# Mutating a nanobody against a polyketide cyclase/dehydrase

The target is a Bacteroidota polyketide cyclase/dehydrase, possibly a single domain of it: MTINQEAPVIQSKEIVINATPEKVWQILTNIDGWSEWNERIQQSSLKGGLKVGNIFTWKTNGSKIKSKIHTTIPNKMLGWEGKTFGARAIHNWFLQPTENGTKVSVEESMEGWIINLIKKKMNLKLADDMTHWLEKLKAEIEKSNTTNNTIDVVT

The starting binder is a 121-residue nanobody: EVQLVESGGGVVQPGGSLRLSCAASGFTVSDYLMSWVRQAPGKGPEWVSSIVDEDGKILYADSVKGRFTISRDNSKNTLYLQMNSLRPEDTALYYCARDDLASDGVTFGVSSQGTLVTVSS

Structure prediction before any mutation:
Amino acid sequence: MTINQEAPVIQSKEIVINATPEKVWQILTNIDGWSEWNERIQQSSLKGGLKVGNIFTWKTNGSKIKSKIHTTIPNKMLGWEGKTFGARAIHNWFLQPTENGTKVSVEESMEGWIINLIKKKMNLKLADDMTHWLEKLKAEIEKSNTTNNTIDVVT
Amino acid sequence: EVQLVESGGGVVQPGGSLRLSCAASGFTVSDYLMSWVRQAPGKGPEWVSSIVDEDGKILYADSVKGRFTISRDNSKNTLYLQMNSLRPEDTALYYCARDDLASDGVTFGVSSQGTLVTVSS
Repeated sequence: MTINQEAPVIQSKEIVINATPEKVWQILTNIDGWSEWNERIQQSSLKGGLKVGNIFTWKTNGSKIKSKIHTTIPNKMLGWEGKTFGARAIHNWFLQPTENGTKVSVEESMEGWIINLIKKKMNLKLADDMTHWLEKLKAEIEKSNTTNNTIDVVT
Repeated sequence: EVQLVESGGGVVQPGGSLRLSCAASGFTVSDYLMSWVRQAPGKGPEWVSSIVDEDGKILYADSVKGRFTISRDNSKNTLYLQMNSLRPEDTALYYCARDDLASDGVTFGVSSQGTLVTVSS
């Protein structure tokens, strides 16, 4: 499922993470663990495993959301969709290997009568949340890569 | 503490009018998308009307257009719903809600308990 390119709210961001696509996939798809490294997510829970048609719940910015997984391609793509009053969202993640790690791309479209009413504020909010999400994902994954090698430097 | 407290419900004959009030504390109503929602007995919630900001973009459900008017008084931090030409199908529990903007959705993160409006002959 692709985002709606004609939606009133569309955002796309990317980051390079110094880790394999498999490592990025592990952390990104551990939905139950999102609140441990992204403080803007207060609760997140997936029952029944990571598969198409399964619904996970999460709480962000005080709002409780249900999302249905529409795509899972291991180490390559995770996608979900959601509906609320007057709004529909499609949210996709893409992992691409690079020479020095993984390019992680996220894109989302939001549409509906409420979204049309608040599109400027929602576009800004979505862009800020995506940037935050990517930066926190990068920091969480790369903390295990970071070595405090003061002993090695001294030798 | 964030609270929404509504009032103004009651029993009215068809064709009558009621004005609902929703007083907010702990936040400024003009900073948020504010909505009226109703729930008829045995039904799910139904969106009625929303007002977005100080310049006041306003939307109504088709079922209430021309009969209901949403407004706010920023000096009283209060949201209103003026309901005119009431019909039996308008009978419901009415509550106000503050929409919390979130990536992937818009939900009613804070809401009042509700006030019953009954329209009967």

The target site combines strands (including W58, S63, W80 and H91), loops (N61, G62 and F85) and a helical stretch from W113 to D129, rich in hydrophobic residues and lysines.

All structures and effects described here are model predictions, untested by experiment. Each mutant is ranked against the baseline, the best design so far. Numbering is sequential along each chain, and mutations always belong to the binder.

## Mutant 1: D100N

Upon D100N, the complex is predicted to form more readily. The starting binder has no reliable placement on the target, but in the mutant N100, in CDR3, hydrogen-bonds to target S63 and the backbone of target N61 and G62. An amide can donate hydrogen bonds as well as accept them, which may suit this loop better than a carboxylate. D100N is kept.

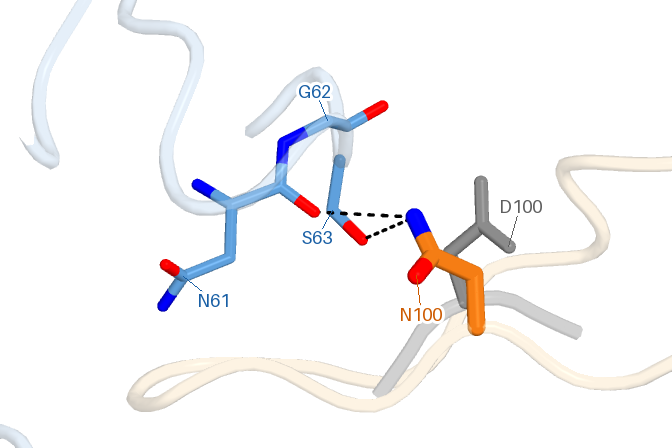
D100N beside target N61, G62 and S63, with the old side chain gray, the new one orange and target residues blue. These views use one predicted model apiece and draw its polar contacts as dashes; the text follows the consensus of the predictions, so the two can differ.

## Mutant 2: D53Q/D104I

The binder bearing D53Q/D104I is predicted to engage the target far less tightly than the baseline does. In CDR2, D53 forms a salt bridge with target K121; in CDR3, D104 hydrogen-bonds to target W80 and H91. The mutant lacks both carboxylates and cannot be placed reliably, but neither mutation can be blamed alone.

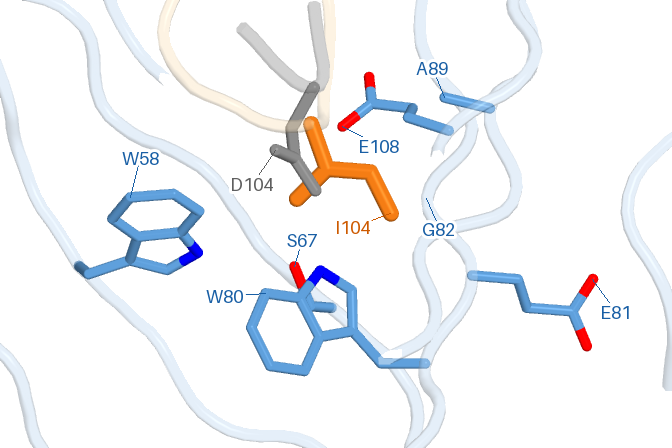
D104I among target residues including W58, W80 and E108.

## Mutant 3: L101W/G105L

Under L101W/G105L, the interface is expected to weaken. Within CDR3, L101 rests against target I118 and K121, while G105 grazes target I65, T84 and M110. No dependable binding mode remains, perhaps because one or both larger side chains crowd the site.

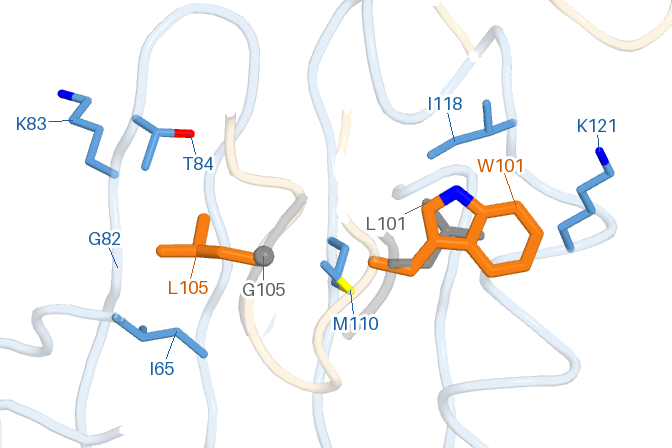
L101W/G105L with target residues including I65, T84, M110, I118 and K121.

## Mutant 4: N100L/D104S

Carrying N100L/D104S, the nanobody is predicted to be a weaker binder than the baseline. Leucine cannot reproduce the side-chain hydrogen bonds of N100, and serine may be too short to reach the partners of D104. Either could explain why the placement becomes uncertain.

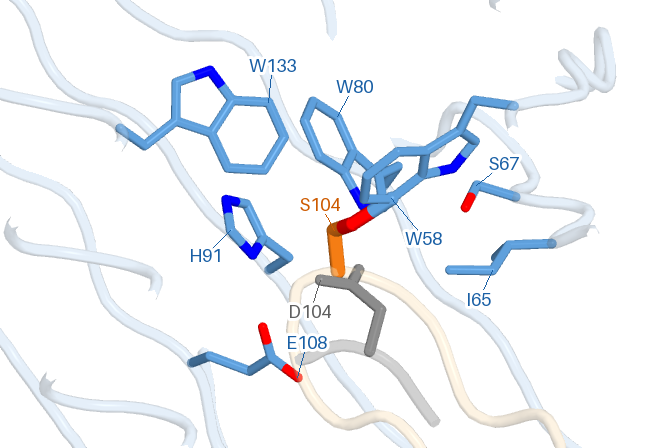
D104S near target W58, W80, H91 and E108.

## Mutant 5: L33R/G105N

L33R/G105N likely makes a much looser binder, according to the model. L33, in CDR1, lies against target I118, a nonpolar partner ill suited to arginine, while asparagine adds bulk where glycine already meets the target. The mutant has no clear orientation, and the two effects cannot be separated.

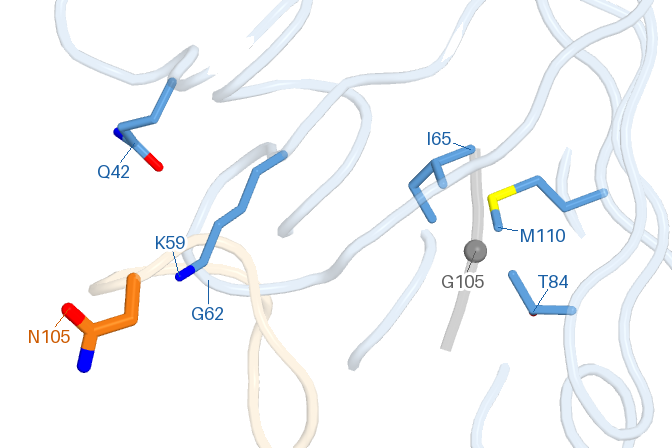
G105N, with the mutant laid onto the baseline's pose, near target I65, T84 and M110.

## Mutant 6: S50T

Upon S50T, the modelled complex forms about as readily. S50, at the edge of CDR2, only brushes target W113, and threonine makes no consistent contact, so little seems to be at stake. Serine stays.

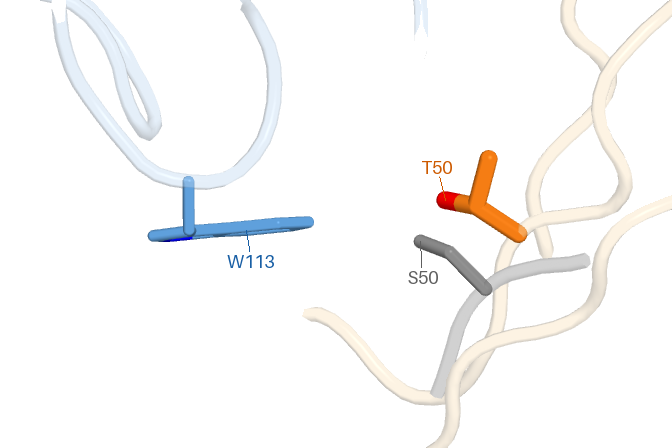
S50T beside target W113.

## Mutant 7: D104M

The binder bearing D104M is expected to engage the target less tightly. D104 sits against target W58 and H91, and its backbone hydrogen-bonds to target E108. Methionine removes the like-charge pairing with that glutamate, yet the binding mode becomes unclear. The aspartate's hydrogen bonds to target W80 and H91 probably outweigh the repulsion.

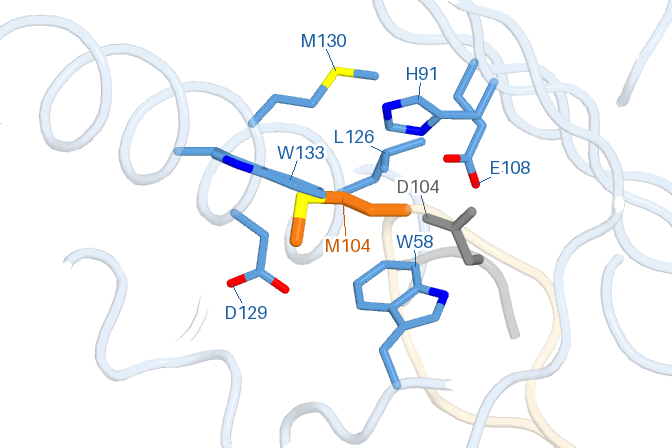
D104M among target residues including W58, H91 and E108.

## Mutant 8: F108Y

Under F108Y, the computed interface becomes much weaker. F108, in CDR3, leans on target F85, and one added hydroxyl leaves no reliable placement. The group may be too polar or bulky for this spot, though the contacts do not establish the cause.

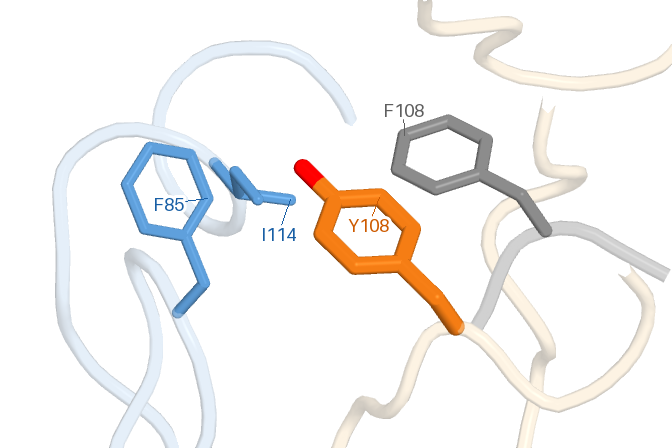
F108Y beside target F85 and I114.

## Mutant 9: E54D/L101R

Carrying E54D/L101R, the nanobody is predicted to bind far more weakly. E54, in CDR2, lies along target K120, and aspartate shortens its reach. Arginine brings positive charge to where L101 meets target I118 and K121. Either change could account for the loss of a defined orientation.

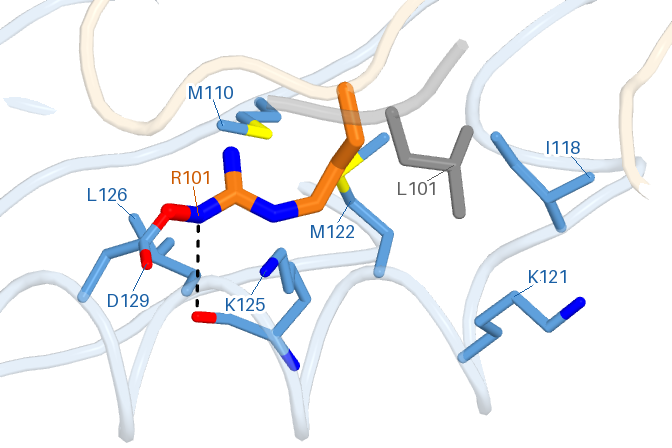
L101R near target I118, K121, M122 and K125.

## Mutant 10: D53P

D53P likely makes the binder tighter, by prediction. Yet the salt bridge to target K121 disappears, proline finds no lasting contact, and binder F108 loses its packing against target F85. The contacts do not explain the gain; proline may stiffen CDR2 in a useful shape. D53P joins the baseline.

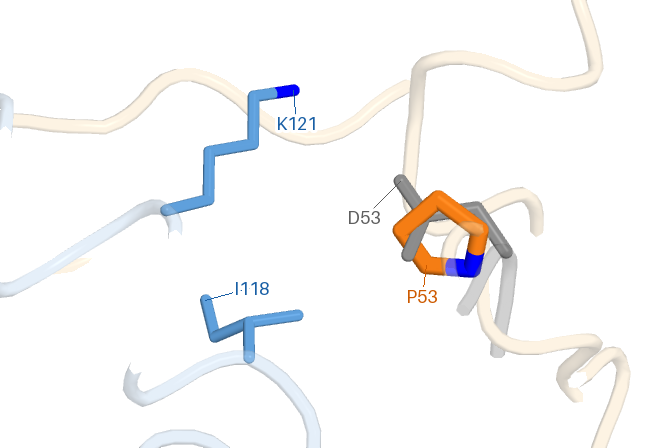
D53P beside target I118 and K121.

## Mutant 11: V52S/L59V

Upon V52S/L59V, the complex is predicted to form far more readily. Both positions, at opposite ends of CDR2, keep touching target L117, and serine adds a hydrogen bond to its backbone. Binder L33 now reaches that leucine too, while binder E54 gains contact with target I118 and a hydrogen bond to the target K119 backbone. Smaller side chains may let the loop settle against the helix. Both mutations are kept and share the credit.

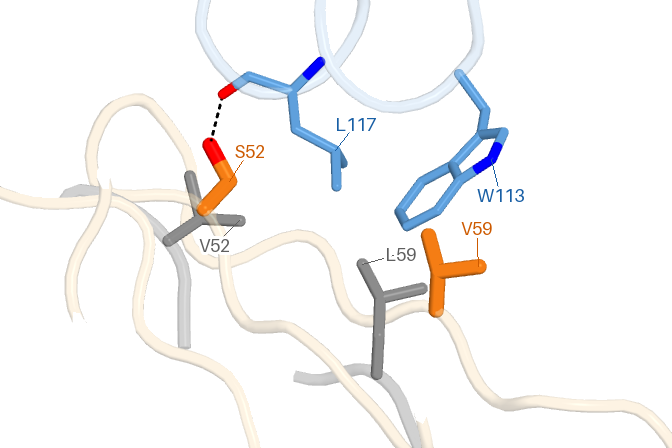
V52S/L59V beside target W113 and L117.

## Mutant 12: E54L

The binder bearing E54L engages the target less tightly in the model. E54 hydrogen-bonds to the backbone of target K119, K120 and K121, which a leucine side chain cannot do. L54 holds no persistent contact, and binder S52 loses its hydrogen bond to target L117, suggesting that glutamate anchors the loop. E54 stays.

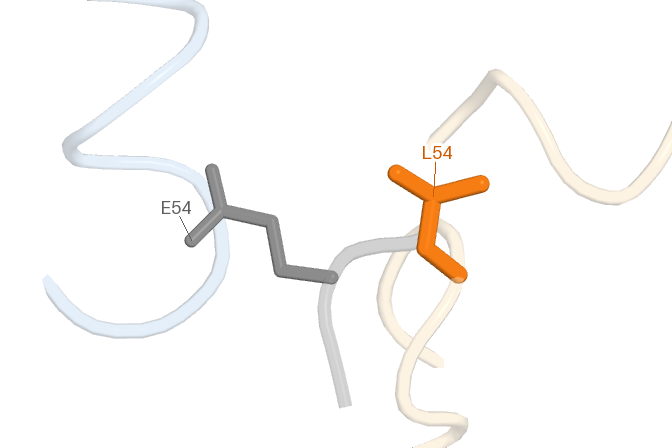
E54L, with the old binder laid onto the new pose and no target residue close enough to draw.

## Mutant 13: D104L

Under D104L, the interface is expected to become weaker. Leucine nestles against target I65, W80 and A89 but gives up the hydrogen bonds to target W80, H91 and E108. Other contacts rearrange, with binder L33 and L101 leaving target I118. As with methionine, hydrophobic bulk apparently cannot replace the aspartate's polar network.

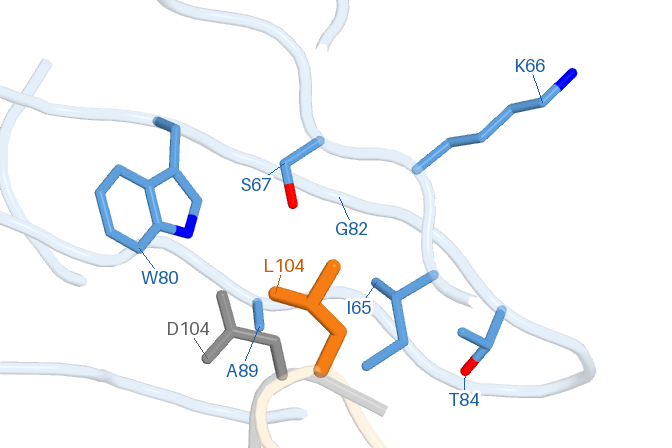
D104L among target residues including I65, W80, T84 and A89.

## Mutant 14: K57V

Carrying K57V, the nanobody is predicted to bind about as well as the baseline. Either residue at this CDR2 position touches target L117, so the charge seems dispensable. Binder S52 and E54 lose some contacts without evident cost. Lysine stays.

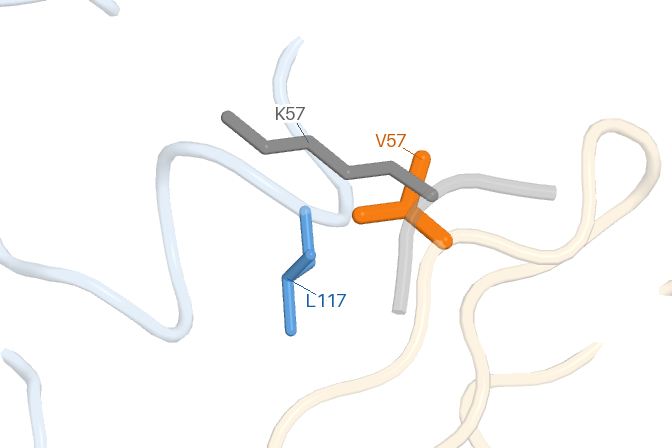
K57V beside target L117.

## Mutant 15: L101V

L101V likely leaves modelled binding neither tighter nor looser. Valine preserves the backbone hydrogen bond to target N61 and the packing against target K121 and M122, while trading target I118 for K125. A smaller aliphatic residue appears sufficient, but the baseline keeps leucine.

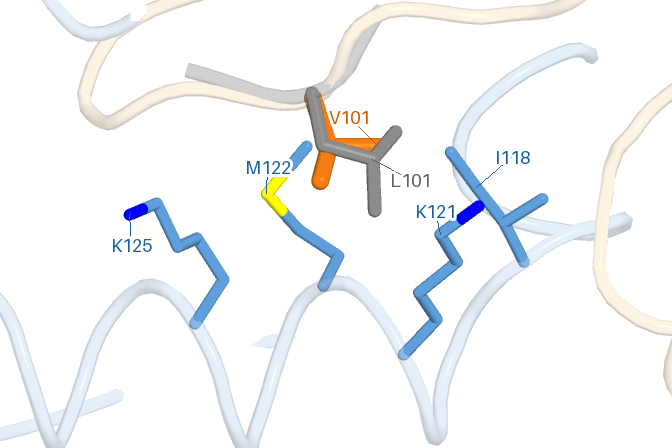
L101V with target I118, K121, M122 and K125.

## Mutant 16: Y32N/P53N

Upon Y32N/P53N, the complex is predicted to form far less readily. Position 32, in CDR1, only skims target K121 either way. P53 by now rests on target I118, whereas asparagine makes only glancing contacts. Binder D99 loses its salt bridge to target K121, and binder F108 shifts from target I114 to F85. Lost rigidity may contribute, but neither mutation is tested alone.

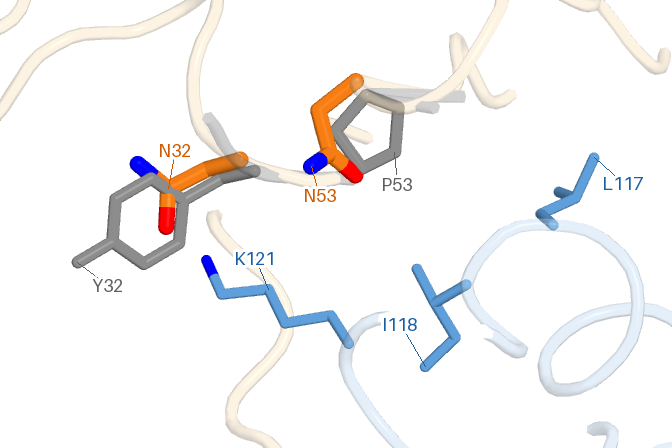
Y32N/P53N near target L117, I118 and K121.

## What the target wants from a binder

The best design carries V52S/D53P/L59V/D100N and ranks far above the start, with a confidently predicted interface: EVQLVESGGGVVQPGGSLRLSCAASGFTVSDYLMSWVRQAPGKGPEWVSSISPEDGKIVYADSVKGRFTISRDNSKNTLYLQMNSLRPEDTALYYCARDNLASDGVTFGVSSQGTLVTVSS

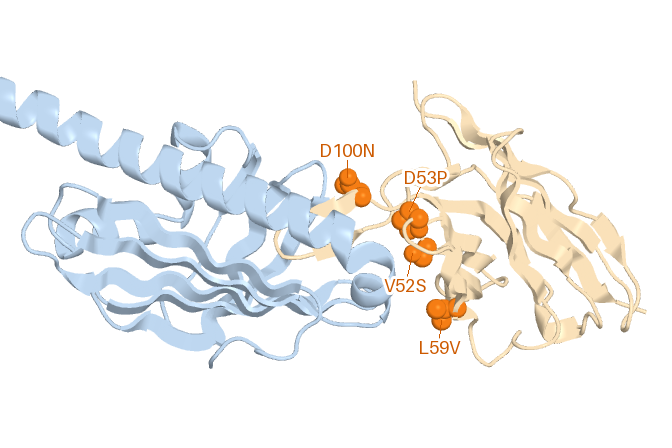
The final complex, with the target pale blue, the binder pale orange and the V52S/D53P/L59V/D100N side chains as orange spheres.

Around target L117 and I118, the predictions favor compact nonpolar packing from binder L33, P53, V59 and L101, with valine also tolerated at 101. Polar groups complete this face: binder S52 and E54 hydrogen-bond to the helical backbone, and binder D99 pairs with target K121. Binder positions 50 and 57 tolerate the substitutions tried.

Toward the strands and loops, they favor an amide at binder position 100 for target N61 and S63, and aspartate at 104 for target W80 and H91. Phenylalanine is preferred at binder position 108, beside target I114.

They disfavor hydrophobic replacements for binder E54 or D104, and tyrosine at 108. Arginine at 33 or 101 and extra bulk at 101 or 105 also look risky, although that evidence comes only from double mutants.